# Shaping a minibinder against a Bacillaceae recombinase

A tryptophan stands out among the helices near the C-terminal end of this Bacillaceae recombinase sequence, in a site that mixes hydrophobic and charged side chains. The binder is a helical minibinder of 90 residues. All structures and binding effects here are computed, not measured.

Target sequence: MQQLQKPFKAEDIEWRVQRAMKTARGPKAVVLAYVTNRAIMNRLDEVFGVGGWKNEYREWREKGVMCGLSVKIDDEWVTKWDAAEETNIESTKGGFSGAMKRTAVQFGIGRYLYNLDEYWVDIKDKGRHYIRSGKGNDEIKGYWDPPQLPAWALPKGDSPNRQQQGEILKIDLAEKWKTLANTIAGFEEFYQDKIAKGHSHAEINAFLQGKIDEKQK

Starting binder: SAREEINEAMDEFNEVIQEIKELLYEVFGMDPEEQDEFVENIQREFFYYAIKGENDEELAENLEIVESTLRRARRIRRILRRRLRRLRRR

Predicted structure:
């Protein structure tokens, strides 16, 4: 439980406009922080393992989607359901993404983000994200940059990257995995399992190359 | 053999995933990054078990999970196809 609630890195947080408005100090947007689905899945893998969780989608009325998230605790499956409806045009995301995020919060994943105050950002001539909201004389358009999260909402101990000398690197293994799967999904769990069993990078590379050779023949 | 069945399932799974991504664009307007994020969960479970097996016994054990995961992917495709049909009737 406590492991599920750990903060996420800033790169795992996506910001979305809740609303935009004109103010005495210029146009502004209220933005909210969400955990990406990728980060949610990585957290579930970390805590429960790849085989220790699953989700399922079902239609909810004609406009929405339900997501059931199941986790395995002491050989017993615990399932929680949540739903999302079609959002307004500004969200553009359908029920599938929203339902997963809402269900994950029921297990504590990303729940701490609800303790954030509303963040206001300026809408400017330059920025990372585009926004267009409203009609006619009330139209607001421009660009904004995500705010910074407060320190209590970030993980401790961010590390710089490191370089290795002349060896088969983890990224080289990831590339072979992507050749097999056309996605990076599953590689981290596979890699950690092989490392835990005592395999070297050279052994993992040979294993993956063997799988590639099998498929191409 | 379980090896051959897993390889066949991998090919079908990739086709189903591609169809899901096309449907996510059609139904929700998702861009490629959002599509990838949506399918990552089921891809992770599928490929972990489809690839990791070191011997015939592990491959046979994993086959049940691989087939179950493929069925779940087909279910997602059905939901999306039904939703697209409703949108087009408007």
């Amino acid at each position: 439980m406590q492991q599920l609630q750990k903060p996420f890195k800033a790169e795992d947080i996506e910001w979305r406009v809740q609303r935009a408005m004109k103010t005495a100090r210029g146009p502004k947007a209220v933005v909210l922080a969400y955990v990406t689905n990728r980060a949610i899945m990585n957290r579930l893998d970390e805590v429960f393992g790849v085989g220790g969780w699953k989700n399922e989608y079902r239609e909810w009325r004609e406009k929405g989607v339900m997501c059931g998230l199941s986790v395995k605790i002491d050989d017993e499956w615990v399932t929680k359901w949540d739903a999302a409806e079609e959002t307004n045009i500004e969200s553009t995301k359908g029920g599938f993404s929203g339902a997963m995020k809402r269900t994950a919060v029921q297990f504590g994943i990303g729940r701490y983000l609800y303790n954030l105050d509303e963040y206001w950002v300026d809408i400017k001539d330059k920025g990372r994200h585009y926004i267009r909201s409203g009609k006619g004389n009330d139209e607001i358009k421009g660009y904004w940059d995500p705010p910074q999260l407060p320190a209590w909402a970030l993980p401790k101990g961010d590390s710089p990257n490191r370089q290795q000398q002349g060896e088969i690197l983890k990224i080289d293994l990831a590339e072979k995995w992507k050749t097999l799967a056309n996605t990076i999904a599953g590689f981290e769990e596979f890699y950690q399992d092989k490392i835990a069993k005592g395999h070297s990078h050279a052994e993992i590379n040979a294993f993956l190359q063997g799988k590639i050779d099998e498929k191409q023949k | 053999s379980a090896r051959e069945e897993i390889n066949e399932a991998m090919d079908e799974f990739n086709e189903v995933i591609q169809e899901i991504k096309e449907l996510l664009y059609e139904v929700f307007g998702m861009d490629p990054e959002e599509q990838d994020e949506f399918v990552e969960n089921i891809q992770r479970e599928f490929f972990y078990y489809a690839i990791k097996g070191e011997n015939d016994e592990e491959l046979a054990e994993n086959l049940e999970i691989v087939e179950s995961t493929l069925r779940r992917a087909r279910r997602i495709r059905r939901i999306l196809r039904r939703r697209l049909r409703r949108l087009r009737r408007r």

That tryptophan is the target's W177. Each variant makes one or more swaps in the working design, the best binder so far.

## 1. R83->L

Does R83->L improve predicted affinity for the target?

Result: No, predicted affinity drops. In binder helix 3, R83 forms a salt bridge with target E86, rests against K63 and hydrogen-bonds to the E62 backbone. Leucine only grazes target E86 and T92, so the lost polar links probably explain the drop.

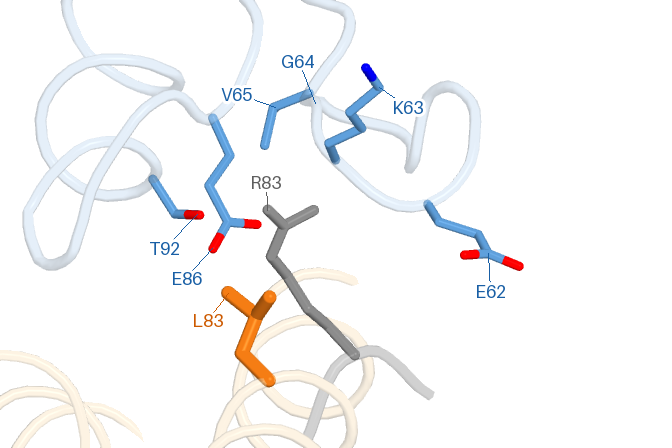
R83->L near target E62, K63 and E86, with the old side chain gray, the new one orange and target residues blue. The close-ups each come from a single predicted structure, whose polar contacts are dashed; the discussion ignores those that don't recur across predictions.

## 2. R44->Y and F47->K

Does the variant with R44->Y and F47->K gain or lose modelled affinity?

Result: It loses a great deal. In binder helix 2, R44 forms salt bridges with target D45 and E189, while F47 lies against target W177, A181 and T183. The variant cannot be placed reliably, and neither swap can be blamed alone.

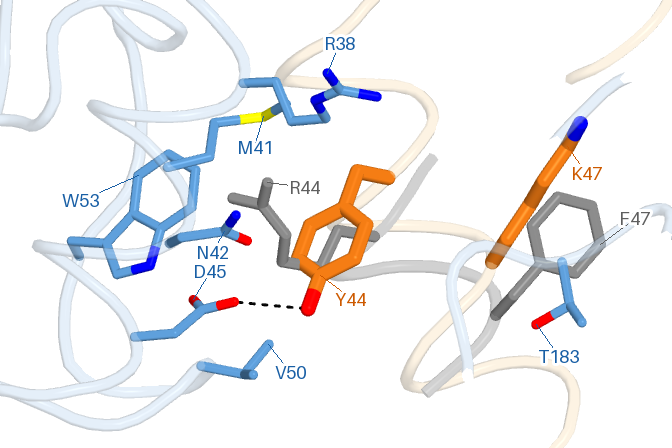
R44->Y and F47->K, with target M41, N42, D45 and T183.

## 3. F47->Y

Is the F47->Y variant predicted to bind more strongly than the working design?

Result: No, far more weakly. Tyrosine adds only a hydroxyl to the ring facing target W177 and A181, yet no dependable binding geometry emerges. A polar tip may suit this hydrophobic patch poorly.

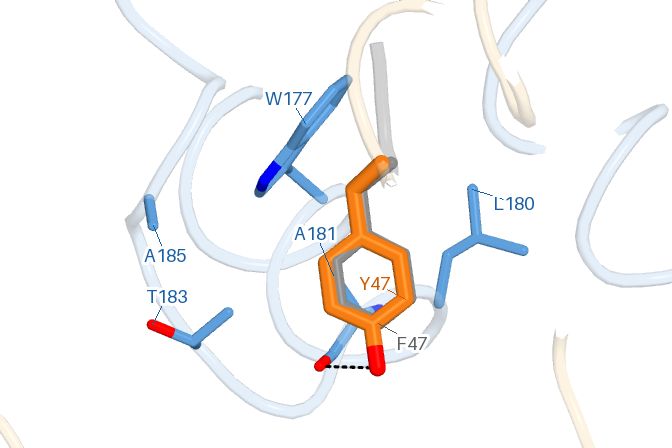
F47->Y beside target W177, L180 and A181.

## 4. R83->F

Does computed binding rise after R83->F?

Result: No, it falls sharply. Like leucine, phenylalanine cannot replace arginine's salt bridge to target E86. The modelled complex is too uncertain to explain why this loss is larger.

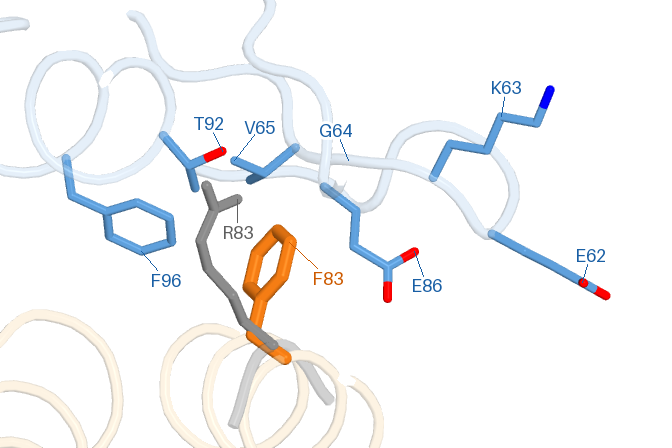
R83->F among target E62, K63, E86 and F96.

## 5. F47->E

What happens to predicted binding with F47->E?

Result: It gets much weaker. The ring that meets target W177 and A181 gives way to a carboxylate, and the binder finds no convincing placement. Burying a charge there would probably be costly.

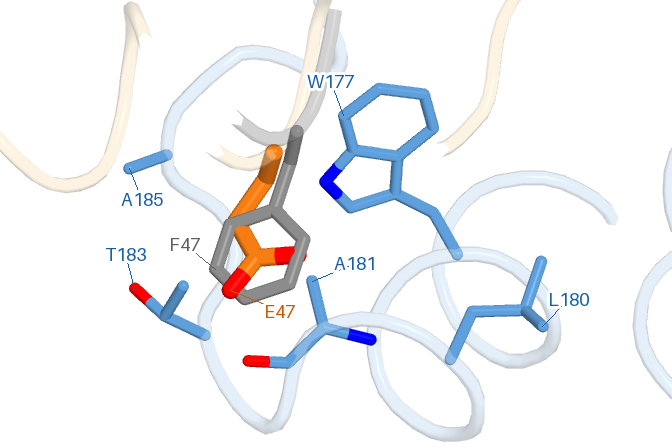
F47->E next to target W177, A181 and T183.

## 6. F47->P

Does F47->P improve the modelled fit at the interface?

Result: No, predicted binding worsens greatly. Proline removes the aromatic surface facing target W177 and, lacking a backbone NH, may also distort binder helix 2. There is no trustworthy arrangement in which to check this.

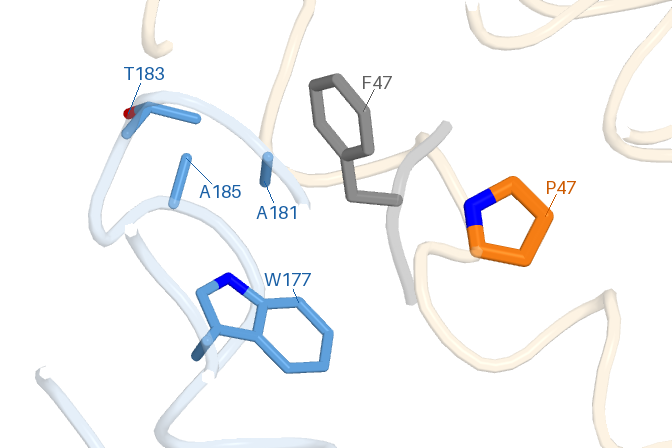
F47->P laid onto the earlier design's pose, with target W177, A181 and T183.

## 7. K52->S

Can K52->S be expected to improve affinity?

Result: Yes, predicted affinity improves. At the end of binder helix 2, both residues touch target F190 and hydrogen-bond through their backbone to target K194. These unchanged contacts do not explain the gain, though removing a positive charge near target lysines may help. S52 joins the working design.

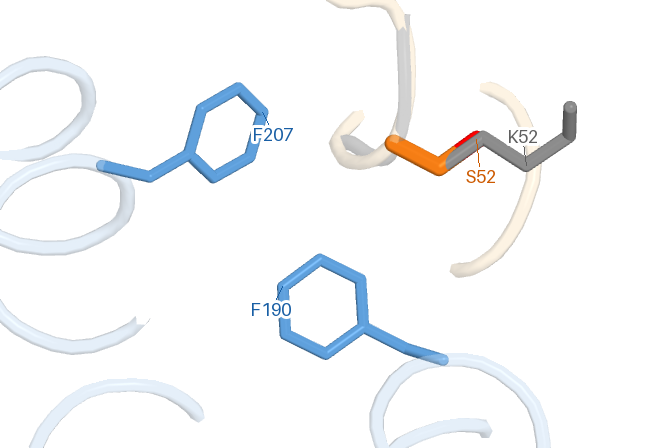
K52->S beside target F190 and F207.

## 8. R44->F

Does the R44->F variant gain or lose predicted affinity?

Result: It loses affinity in the model. In the working design, R44 sits against target A185 and G186 and pairs with E189. Phenylalanine touches target D45, G186 and E189 but offers the two acids no countercharge, a likely reason for the loss.

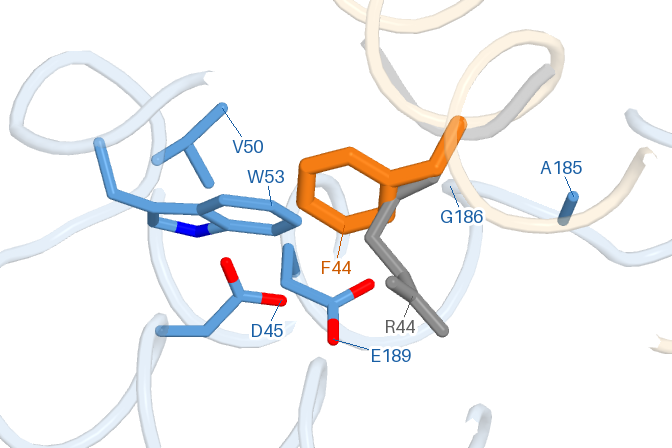
R44->F near target D45, G186 and E189, with the old binder laid onto the new pose.

## 9. F47->V

Is the F47->V variant a stronger binder in the prediction?

Result: No, far weaker. Valine still reaches target W177 and A181 but not T183, and binder S52 loses its backbone hydrogen bond to target K194. This small, branched residue probably covers the patch poorly and is less suited to a helix.

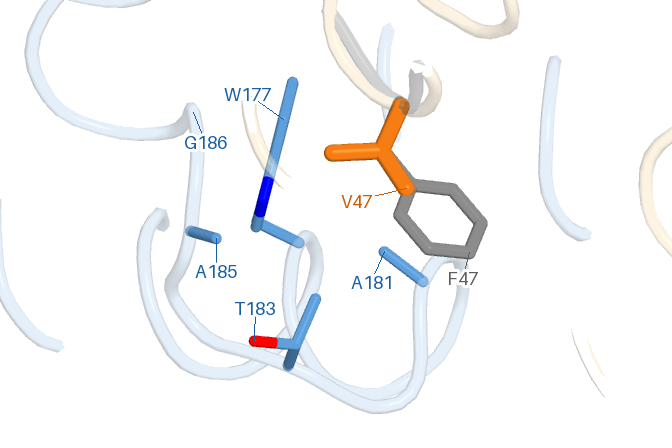
F47->V overlaid in the new pose, with target W177, A181 and T183.

## 10. S52->M

Does modelled binding rise after S52->M?

Result: No, it falls. Methionine keeps the contact with target F190 and leans on D193 and K194, but the backbone hydrogen bond to K194 disappears. The extra packing apparently fails to compensate.

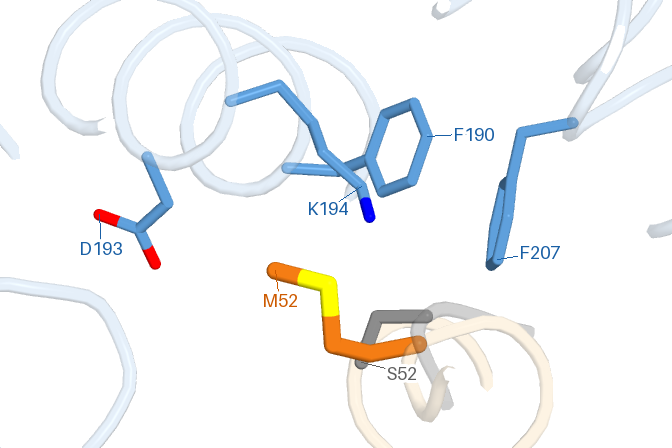
S52->M overlaid in the new pose, with target F190, D193 and K194.

## 11. G53->N

What happens to computed binding if we go with G53->N?

Result: It gets much weaker. In the binder loop after helix 2, asparagine keeps glycine's backbone hydrogen bond to target K211 and adds another to that lysine, while the binder shifts. The contacts do not account for the loss; the loop may need glycine's conformational freedom.

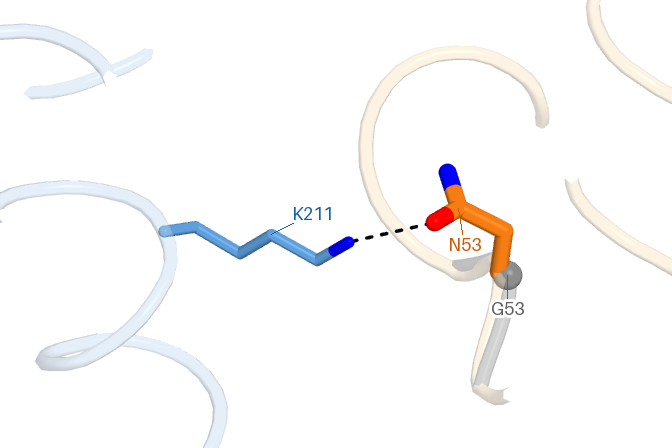
G53->N beside target K211.

## 12. R44->H

Does R44->H improve modelled complementarity with the target?

Result: No, predicted binding worsens. Histidine touches target M41 and hydrogen-bonds to D45 and the G186 backbone, but gives up the salt bridge to E189. As with phenylalanine, the new contacts seem a poor substitute for arginine's charge.

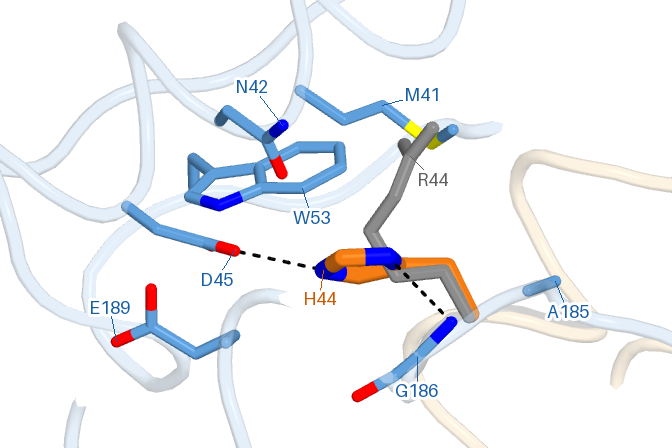
R44->H overlaid in the new pose, with target M41, D45, G186 and E189.

## 13. F47->L

Would F47->L improve this binder's predicted affinity?

Result: No, it drops. Leucine stays against target W177 and A181, but both it and binder Q43 are now out of touch with target T183. The loss is milder than with valine, suggesting that a larger hydrophobic surface helps.

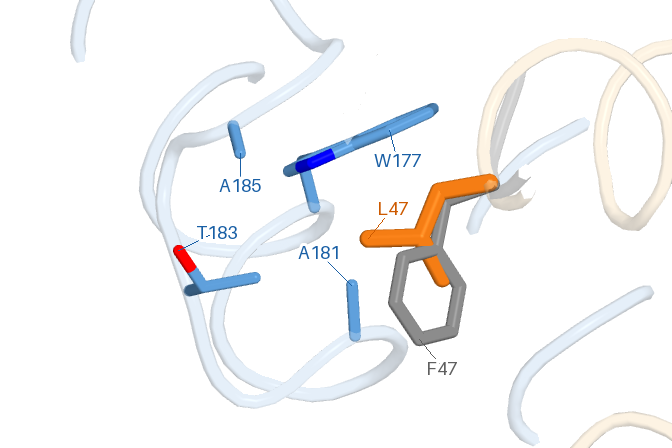
F47->L overlaid in the new pose, with target W177, A181 and T183.

## 14. S52->Y

Does the S52->Y variant gain or lose computed affinity?

Result: It loses heavily. Tyrosine spreads across target F190, D193, K194 and K197 and hydrogen-bonds to K197. As with methionine, the backbone bond to target K194 is gone, so bulk here may keep the binder's main chain from seating well.

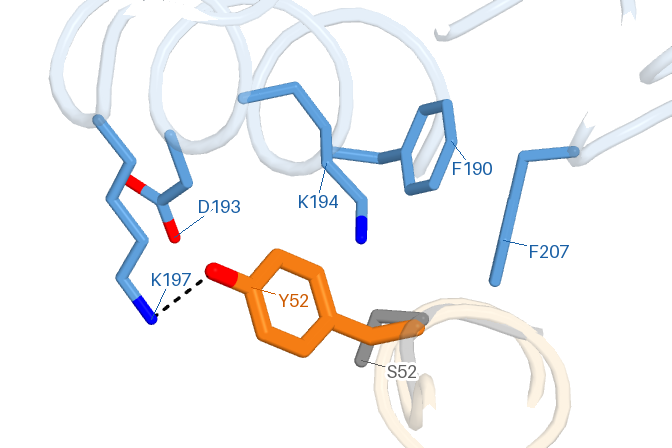
S52->Y overlaid in the new pose, with target F190, D193, K194 and K197.

## 15. F47->W

Is the F47->W variant expected to bind more strongly than the working design?

Result: Yes, it is predicted to be stronger. Tryptophan rests on target W177 and A181, though it leaves T183. The binder shifts, and its N7, E33 and E34 gain contacts with target K215, K101 and G94, respectively. The broad indole ring may cover the patch better, and the repositioning may contribute. W47 is carried forward.

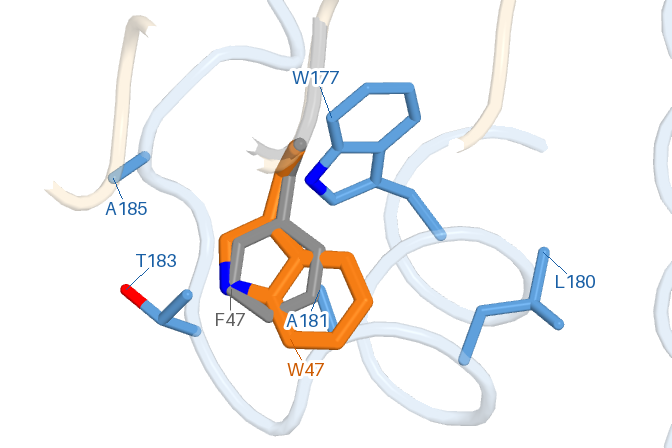
F47->W overlaid in the new pose, with target W177, L180 and A181.

## 16. E26->L and Y48->F

Does predicted binding rise after E26->L and Y48->F together?

Result: Yes, it rises. Binder F48 keeps tyrosine's packing against target E189 and F190, and now touches D193 instead of hydrogen-bonding to it. Position 26, in binder helix 1, has no consistent target contact before or after. The binder shifts again, and its E34 loses the bond to target G94. Neither swap is tested alone, so the gain belongs to the pair, and both are kept.

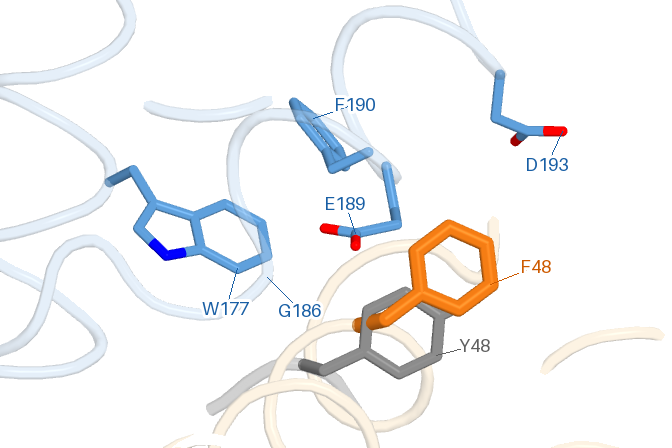
Y48->F among target E189, F190 and D193.

## 17. W47->F and S52->K

What happens to modelled binding with W47->F and S52->K?

Result: It gets weaker. The binder moves, and its F47 regains target T183. Binder K52 keeps serine's contacts but brings a positive charge close to target K197. Repulsion and the smaller ring may both contribute, consistent with variants 7 and 15. The working design retains W47 and S52.

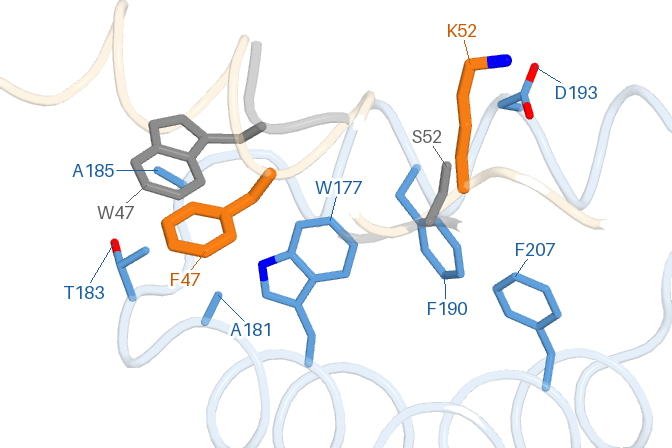
W47->F and S52->K, with target W177, A181, T183 and F190.

## What this target wants

The best design is variant 16, carrying E26->L, F47->W, Y48->F and K52->S. It is predicted to bind far better than the start, with a confidently modelled interface.

Final binder: SAREEINEAMDEFNEVIQEIKELLYLVFGMDPEEQDEFVENIQREFWFYAISGENDEELAENLEIVESTLRRARRIRRILRRRLRRLRRR

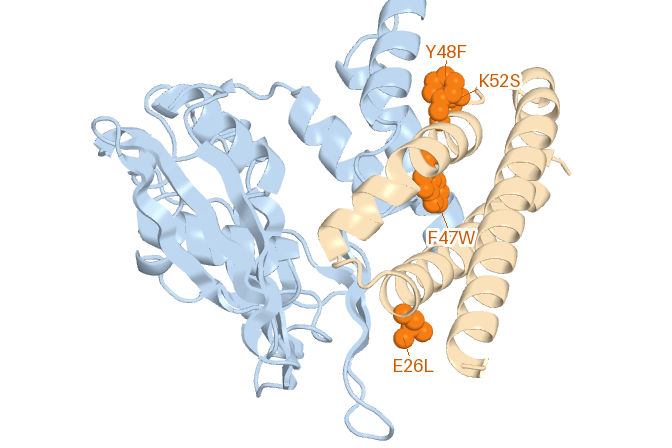
The whole final complex, with the target pale blue, the binder pale orange and side chains that differ from the start as orange spheres.

The predictions favor an interface carried by binder helix 2 and the following loop. Binder R3 and D11 add salt bridges to target E214 and K215, and binder E54 pairs with target K194.

At binder position 47, they favor a large aromatic against target W177 and A181: tryptophan first, then phenylalanine. Tyrosine, glutamate, proline, valine and leucine all fare worse. Binder F48 and I51 extend the hydrophobic face to target F190, although F48 is supported only together with binder L26.

Around that core, the predictions favor arginine at binder position 44 to pair with target E189, a small serine at 52 with its backbone bonded to target K194, and glycine at 53 beside target K211. They disfavor neutral rings at 44, long or bulky side chains at 52, and asparagine at 53. Hydrophobic swaps at binder R83 also weaken predicted binding in the starting design, though that residue is not among the final contacts.